Engineer: The target is a stress-response A/B barrel domain-containing protein from Bacteroidota, possibly one domain of it: MLRHIVMMKFADRETRDKSARQVASLLNNLPDTVVSLKRMETGINLNTSHAAYDLVLTADFENKEGLEAYRIHPEHVAILNYLKPLVANSTVVDYFIKL

The starting nanobody, numbered sequentially rather than by an antibody scheme, is: QVQLVESGGGLVQAGGSLRLSCAASGFTFSTYAMGWYRQAPGKEREFVAAIGTDGGTTYYADSVKGRFTISRDNAKNTVYLQMNSLKPEDTAVYYCAVVHKEGYSELDYNLYWGQGTQVTVSS

Predicted complex (target, then binder):
Amino acid sequence: MLRHIVMMKFADRETRDKSARQVASLLNNLPDTVVSLKRMETGINLNTSHAAYDLVLTADFENKEGLEAYRIHPEHVAILNYLKPLVANSTVVDYFIKL
Amino acid sequence: QVQLVESGGGLVQAGGSLRLSCAASGFTFSTYAMGWYRQAPGKEREFVAAIGTDGGTTYYADSVKGRFTISRDNAKNTVYLQMNSLKPEDTAVYYCAVVHKEGYSELDYNLYWGQGTQVTVSS
């Protein structure tokens, strides 16, 4: 399995909670339509300090081909278009896991 | 500046075939996933097909799967859509798009569109 982790920090601190909840909802709906996406989990950070990110996703795929299919999937691209004006920073980690 | 120029559209009878081309410039083509979208009159733009950077990963809308084939030539900075067994409901303006930039965070991509090419399928 390939694990894909993304952490996001929203630009507008006043709307941070609303943005985090909306984005999490959109992401959690993706397994219903994106066949290559084997698992999606999201977390809204309890820590709101300056150094903390706001939202994390953890997604699992069978392999790199599955991750590529997810990245180009129209439902995922629609979420990226929604996210892009809201997010100030993001980071990504991709690694293989044993199940 | 990112530029995407579509060509190969036209009028064709149902059951016929067309091949669309999209010439890309203004970016490192081989590092971007590419796609095709279409918009029929009075409808929202919809996804048709996407292709990963190496051409190995492809995705198709259910309505075109088995009839359309997306391909790319990284040496020519060109993406193609082979459309076979065309139906009147395939009538639309077809847009080439940049879908994703590989090697960066998901937030580093931009979705750019060409001007589109008209495909009309007569019954």
């Amino acid at each position: 399995m390939l694990r894909h982790i993304v952490m996001m920090k929203f630009a507008d601190r006043e709307t941070r909670d609303k943005s985090a909840r909306q984005v999490a909802s959109l992401l959690n709906n993706l397994p219903d339509t994106v066949v290559s996406l084997k698992r999606m989990e999201t977390g809204i950070n309890l820590n709101t300090s300056h150094a903390a990110y706001d939202l994390v996703l953890t997604a699992d795929f069978e392999n790199k081909e599955g991750l590529e299919a997810y990245r180009i999937h129209p439902e995922h691209v629609a979420i990226l278009n929604y996210l892009k004006p809201l997010v100030a920073n993001s980071t990504v980690v991709d690694y293989f896991i044993k199940l | 500046q990112v530029q995407l120029v579509e060509s190969g559209g036209g009028l064709v009878q149902a059951g016929g075939s067309l091949r669309l081309s999209c010439a890309a410039s203004g970016f490192t083509f081989s590092t971007y996933a590419m796609g095709w979208y279409r918009q029929a009159p009075g409808k929202e733009r919809e996804f048709v097909a996407a292709i990963g950077t190496d051409g190995g990963t492809t995705y198709y809308a259910d309505s075109v799967k088995g009839r359309f084939t997306i391909s790319r030539d990284n040496a020519k900075n060109t993406v193609y859509l082979q459309m076979n067994s065309l139906k009147p409901e395939d009538t639309a303006v077809y847009y080439c798009a940049v879908v994703h930039k590989e090697g960066y965070s998901e937030l580093d991509y931009n979705l750019y569109w060409g001007q589109g090419t008209q495909v009309t399928v007569s019954s």

Analyst: Every structure and binding outcome here comes from computation, and none from experiment.

Engineer: What does Tyr109→Ile do in the binder's CDR3?

Analyst: It is predicted to be tolerated, with no clear gain, so the starting design stays. The tyrosine lies against target Val77 and Leu80 and hydrogen-bonds to Asn81 and the Val77 backbone, while its own backbone bonds to target Lys84. Isoleucine keeps only the Leu80 contact, and binder Tyr59 picks up target Ala69. The tyrosine's hydrogen bonds appear dispensable.

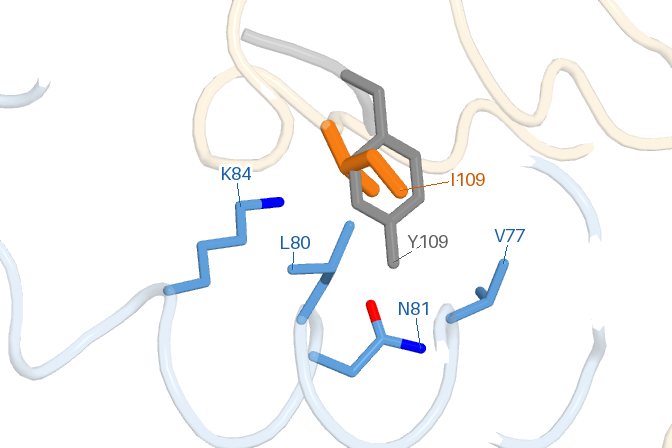
Tyr109→Ile, with the old side chain gray, the new one orange, and target Val77, Leu80, Asn81 and Lys84 blue. Throughout, dashed lines are the polar contacts of just the one model drawn; only those that persist from model to model count as bonds in the text.

Engineer: And a small polar residue there, Tyr109→Asn?

Analyst: By the model, this mutant is about as likely to bind as the start, and it is not adopted. Asparagine gives up the side-chain contacts but retains the backbone bond to target Lys84. Elsewhere, binder Thr53 gains a hydrogen bond to target Glu68, which may offset some of the loss.

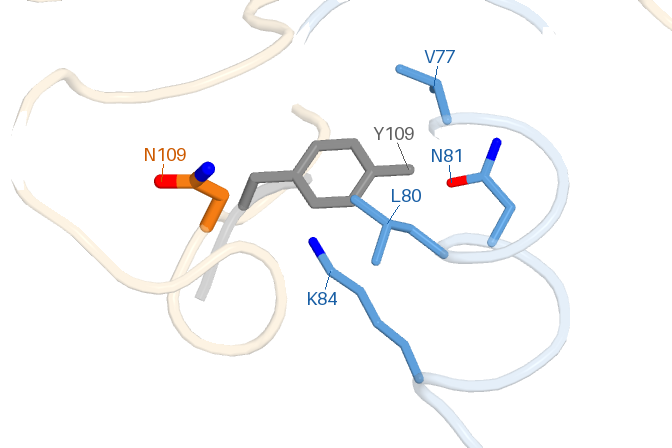
Tyr109→Asn with target Val77, Leu80, Asn81 and Lys84.

Engineer: What about Gly52→Met in CDR2?

Analyst: That is predicted to be damaging, so glycine stays. Gly52 only grazes Glu68 and Ile72 on a target helix, and with methionine the binder has no reliable placement. A long side chain may not fit so near the helix, but there are no dependable contacts to confirm it.

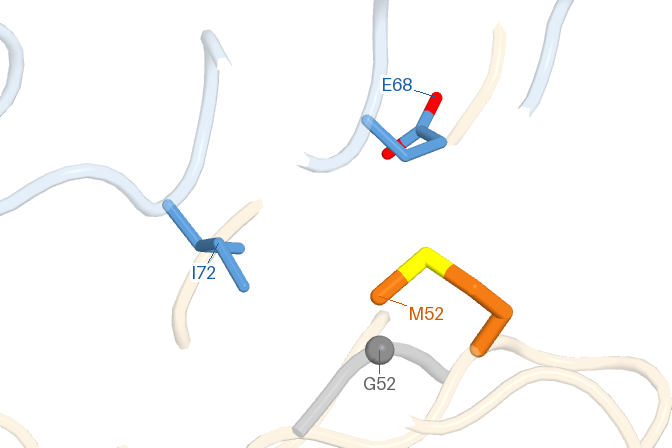
Gly52→Met with target Glu68 and Ile72.

Engineer: How does a positive charge fare in CDR3, with Tyr109→Arg?

Analyst: It is predicted to be tolerated, without displacing the start. Arginine merely brushes target Asn81 and Lys84, and binder Leu107 loses its contacts with target Val87 and Ser90. Since hydrophobic, polar and charged replacements all fare alike, side-chain identity seems to matter little at 109.

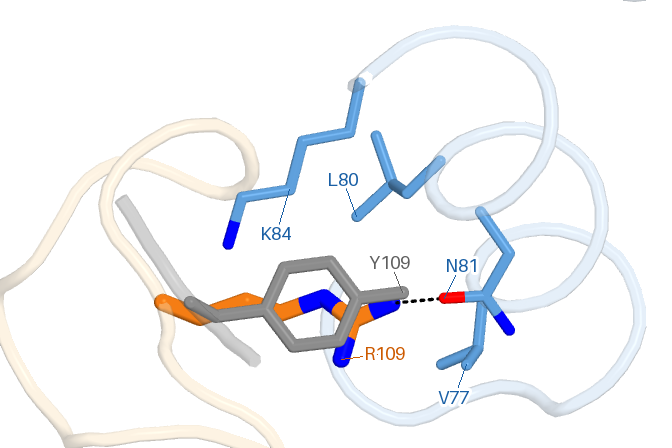
Tyr109→Arg with target Val77, Leu80, Asn81 and Lys84.

Engineer: What happens with Gly52→Asn?

Analyst: The modelled likelihood of binding is about unchanged, and the start remains the best design so far. Asparagine lightly touches target Ile72 and loses glycine's faint contact with Glu68. The site apparently accommodates this shorter polar side chain but gets nothing useful from it.

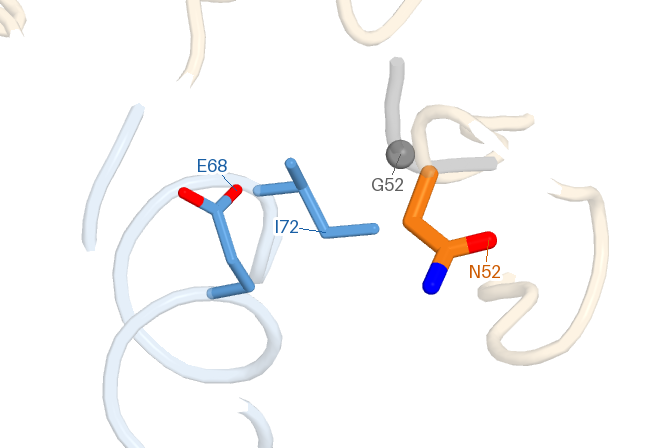
Gly52→Asn with target Glu68 and Ile72.

Engineer: And removing a ring from CDR2, with Tyr59→Ser?

Analyst: On the starting design, this is predicted to be tolerated, though it is not carried forward. Tyrosine rests on target Ile72, His73 and Pro74 and hydrogen-bonds to His73. Serine reaches only Ile72, and binder Tyr109 loses its backbone bond to target Lys84. The contacts do not explain why these losses cost so little.

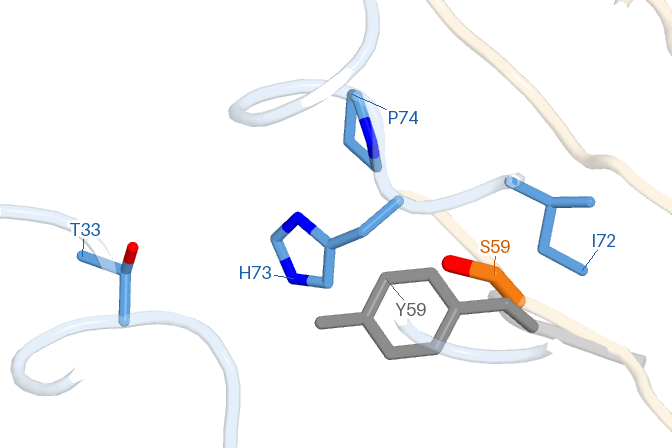
Tyr59→Ser with target Thr33, Ile72, His73 and Pro74.

Engineer: What does Gly52→Ser do?

Analyst: It is predicted to be advantageous, and this mutant becomes the best design so far. Serine packs against target Glu68, which glycine hardly reaches. Its binder neighbour Thr53 now contacts and hydrogen-bonds to that glutamate, and binder Tyr59 gains target Ala69, although binder Leu107 loses target Val87. A small side chain may settle CDR2 against the helix in a way that asparagine and methionine cannot.

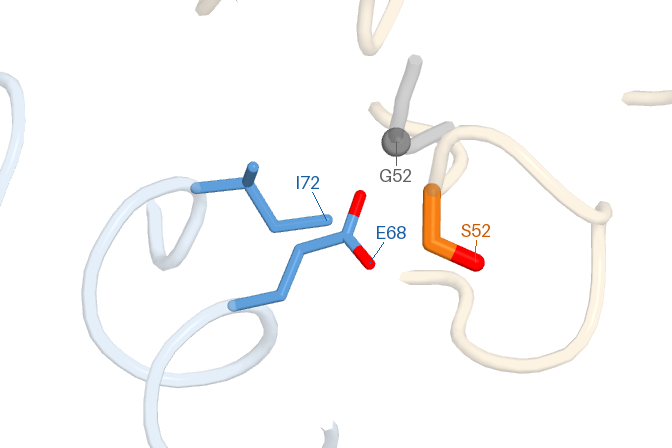
Gly52→Ser with target Glu68 and Ile72.

Engineer: With Ser52 in place, what about Lys101→Gln in CDR3?

Analyst: This mutant is more likely to bind, by the model, so the best design so far now carries Gly52→Ser/Lys101→Gln. Neither lysine nor glutamine makes a lasting contact with the target. The mutation removes a positive charge from the loop, but the contacts offer no explanation for the gain.

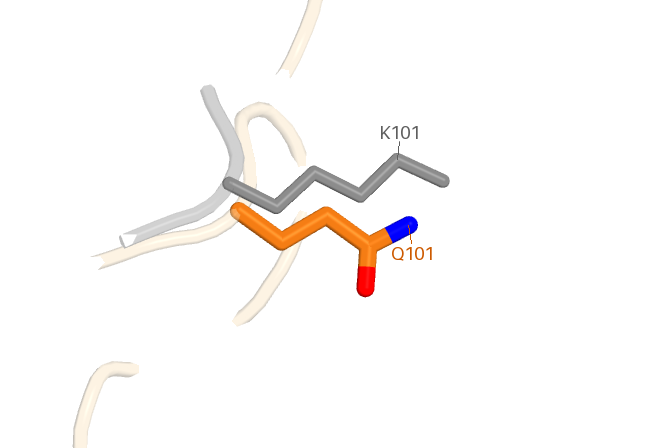
Lys101→Gln, with no target residue near enough to be drawn.

Engineer: How about swapping isomers, Leu107→Ile?

Analyst: The swap is predicted to be damaging, and leucine stays. Leu107 sits against target Met8, Leu83 and Ser90, bridging strands and a helix. Isoleucine contacts Val87 instead, and binder Glu106 loses its salt bridge to target Arg71. Both side chains are hydrophobic, so shape is the likely cause: isoleucine branches closer to the backbone and may not enter the same space.

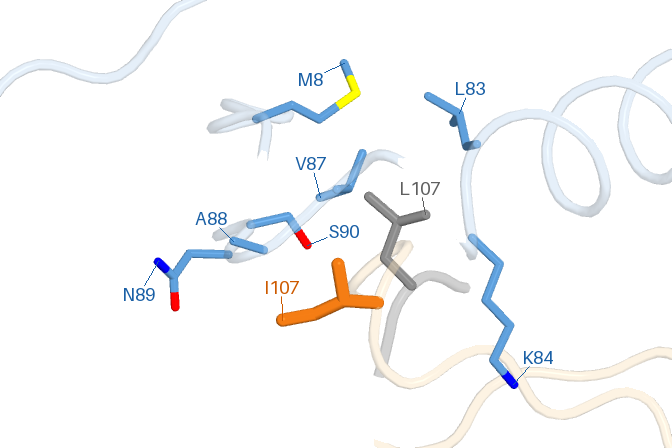
Leu107→Ile with target residues including Met8, Leu83, Val87 and Ser90.

Engineer: And next door, Glu106→Phe?

Analyst: By the model, that makes the nanobody less likely to bind, so it is dropped. Glutamate hydrogen-bonds to target His4, pairs with Arg71 and lies against His76 and Leu80. Phenylalanine instead packs among target Val6, Met8, Leu80, Leu83 and Ser90, while binder Leu107 loses Met8. The added hydrophobic contact apparently cannot replace the polar links, and the ring may compete with Leu107.

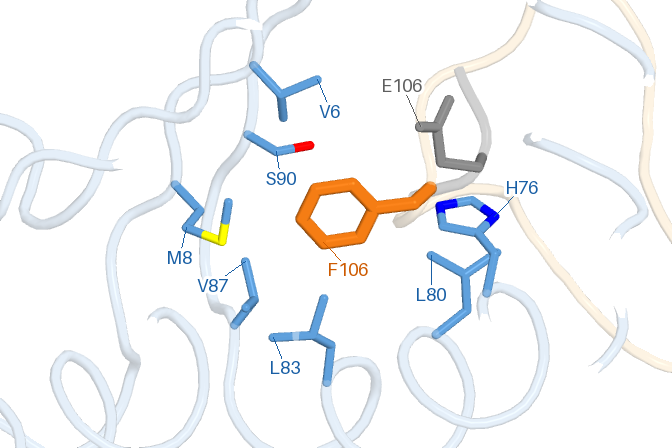
Glu106→Phe with target residues including Val6, Met8, His76, Leu80, Leu83 and Ser90.

Engineer: What does Tyr59→Ser do on the Gly52→Ser/Lys101→Gln background?

Analyst: Here it is predicted to be severely damaging, and tyrosine is retained. Tyr59 now covers target Ala69, Ile72, His73 and Pro74 and hydrogen-bonds to the Ala69 backbone. With serine, no trustworthy bound arrangement emerges. The same mutation is tolerated in the starting design, which suggests the interface has come to depend on this ring.

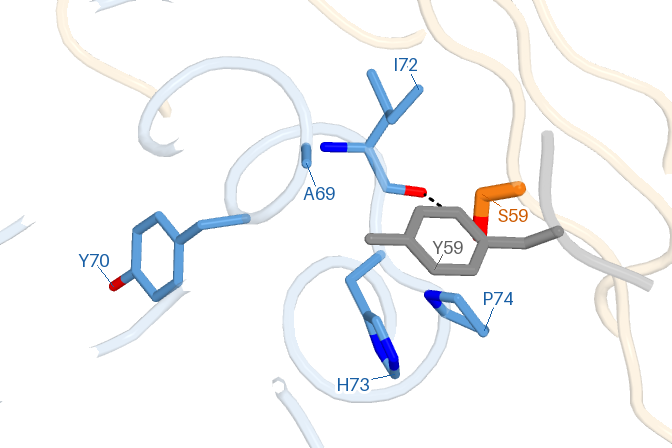
Tyr59→Ser with target Ala69, Tyr70, Ile72, His73 and Pro74.

Engineer: And a larger ring, Tyr59→Trp?

Analyst: That mutant is far less likely to bind, by the model, and is set aside. The complex again cannot be placed with confidence, so tryptophan's contacts are unknown. Its fused rings may be too bulky for the surface that tyrosine covers, from target Ala69 to Pro74.

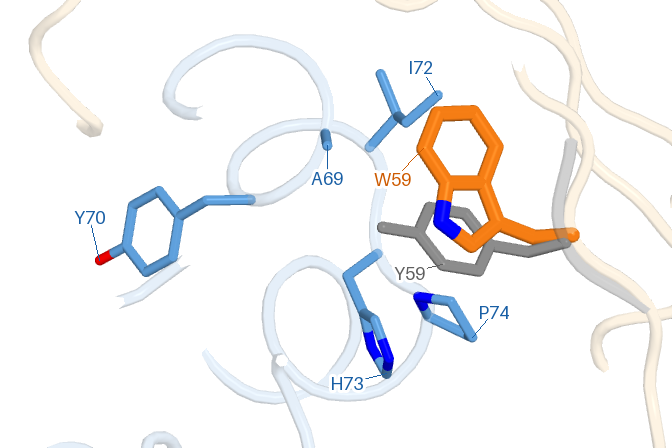
Tyr59→Trp laid onto the earlier design's pose, with target Ala69, Tyr70, Ile72, His73 and Pro74.

Engineer: What about an aliphatic side chain, Tyr59→Leu?

Analyst: It is predicted to be damaging, though less so than serine or tryptophan, and Tyr59 stays. Leucine holds target Ile72 and His73 but lets go of Ala69 and Pro74. Binder Thr53 also loses its hydrogen bonds and packing with target Glu68. New contacts from binder Ala50 to target Ile72, and from binder Tyr109 to target Val77 and Asn81, seem insufficient to compensate.

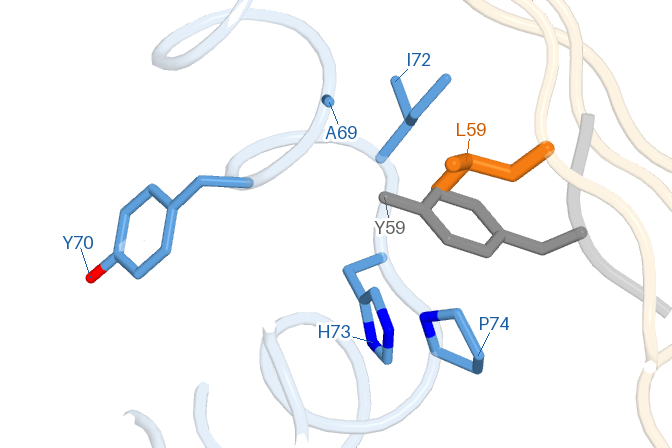
Tyr59→Leu with target Ala69, Tyr70, Ile72, His73 and Pro74.

Engineer: How does His100→Trp fare in CDR3?

Analyst: It is predicted to be advantageous and joins Ser52 and Gln101 in the best design so far. Histidine rests on target Arg71 alone, whereas tryptophan also reaches Glu68, about a helical turn away. The broad indole probably suits the carbon-rich stems of these charged residues, and it brings CDR3 onto the glutamate that CDR2 already holds.

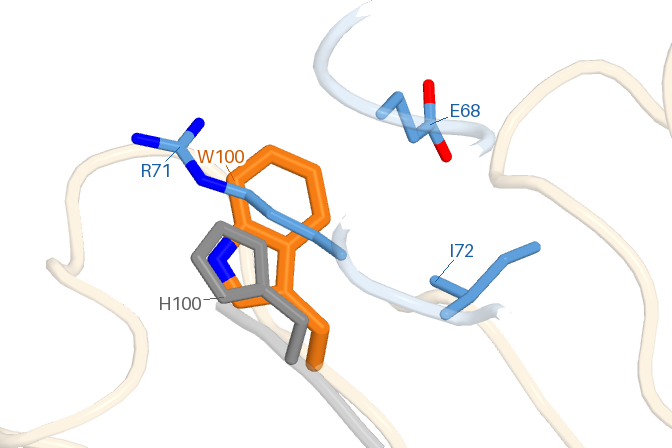
His100→Trp with target Glu68, Arg71 and Ile72.

Engineer: What does Thr53→Val do to that design?

Analyst: The nanobody becomes less likely to bind, by the model, so threonine is kept. Valine has a similar shape and preserves the packing and backbone hydrogen bond with target Glu68, but it lacks the hydroxyl for the side-chain bond. Binder Asp54 also ends up near Glu68, bringing negative charges together. Both changes suggest that the hydroxyl matters.

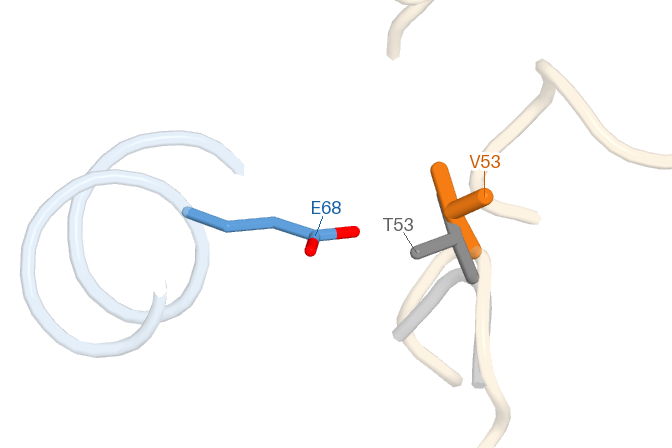
Thr53→Val with target Glu68.

Engineer: And Asn110→Tyr in CDR3?

Analyst: This is predicted to be strongly damaging and is not adopted. Either residue only skims target Lys84, so the local contacts do not explain it. Farther away, binder Thr53 stops packing against target Glu68 and binder Asp54 approaches that like charge, while binder Ala33 and Tyr109 gain target Ile72 and Val77, respectively. The ring may act indirectly, by shifting how the binder sits.

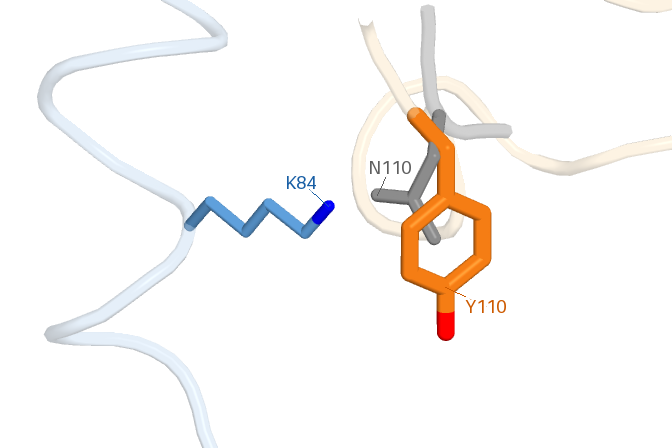
Asn110→Tyr with target Lys84.

Engineer: What about Ser105→Ala?

Analyst: It is predicted to be tolerated, leaving the best design so far unchanged. Serine and alanine both make only glancing contact with target Val92, so this hydroxyl seems to contribute little.

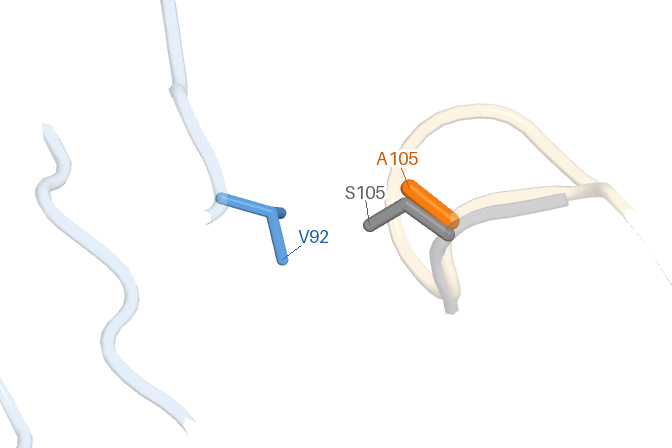
Ser105→Ala with target Val92.

Engineer: And taking the hydroxyl off the CDR2 ring, Tyr59→Phe?

Analyst: The mutant is about equally likely to bind, by the model, and tyrosine remains. Phenylalanine loses the hydrogen bond to the target's Ala69 backbone but still covers Ala69, Ile72, His73 and Pro74. Set beside serine, leucine and tryptophan, this suggests that the fit of a six-membered aromatic ring matters more than the bond.

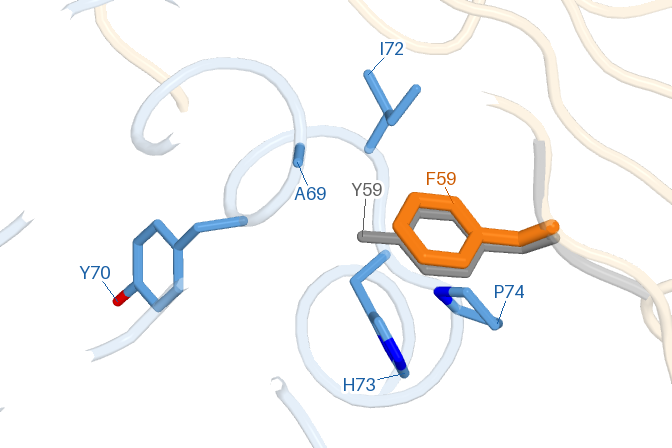
Tyr59→Phe with target Ala69, Tyr70, Ile72, His73 and Pro74.

Engineer: What happens with Ile51→Trp in CDR2?

Analyst: It is predicted to be damaging, so isoleucine stays. Both residues scarcely reach target Ile72, but in the mutant, binder Asp54 lies close to target Glu65 and Glu68. The extra bulk may reshape CDR2 and push its aspartate toward an acidic patch.

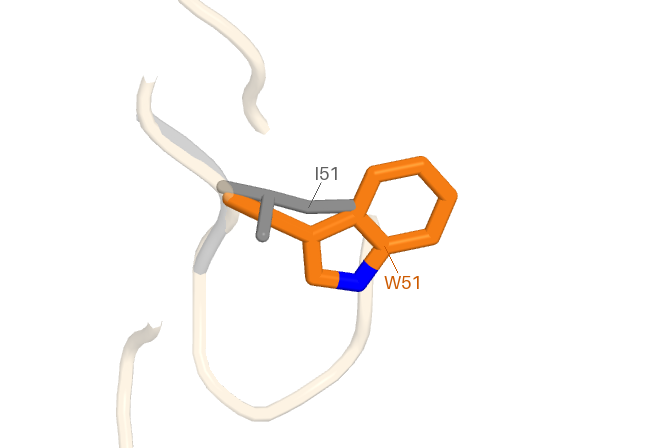
Ile51→Trp, with no target residue near enough to be drawn.

Engineer: Which design is best overall?

Analyst: The one carrying Gly52→Ser/His100→Trp/Lys101→Gln. By the model, it is far more likely to bind than the start, although confidence in its predicted interface is moderate. Its sequence is: QVQLVESGGGLVQAGGSLRLSCAASGFTFSTYAMGWYRQAPGKEREFVAAISTDGGTTYYADSVKGRFTISRDNAKNTVYLQMNSLKPEDTAVYYCAVVWQEGYSELDYNLYWGQGTQVTVSS

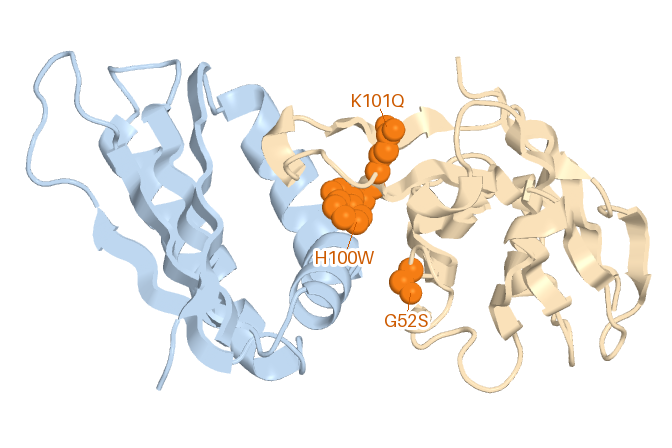
The whole final complex, with the target pale blue, the binder pale orange and the side chains of Gly52→Ser/His100→Trp/Lys101→Gln as orange spheres.

Engineer: What does this target want from a binder?

Analyst: The predictions favor a close fit along target Glu68 to Pro74. On the binder, that means a small serine at 52, a threonine at 53 offering its hydroxyl to Glu68, and a tryptophan at 100 spanning Glu68 and Arg71. Position 59 does best with tyrosine or phenylalanine, a preference that shows once Ser52 and Gln101 are present.

They also favor glutamate at binder 106, facing target His4 and Arg71, and leucine at 107, against target Met8 and Leu83. Glutamine is preferred to lysine at 101 for no evident structural reason. Binder 109 accepts varied side chains in the starting design, and 105 accepts alanine.

The predictions disfavor bulky replacements at binder 51, 52 and 110, valine at 53, phenylalanine at 106, isoleucine at 107, and removing or enlarging the ring at 59 in the improved design. Several disfavored mutants also bring binder Asp54 near target Glu68, so those negative charges are probably best kept apart.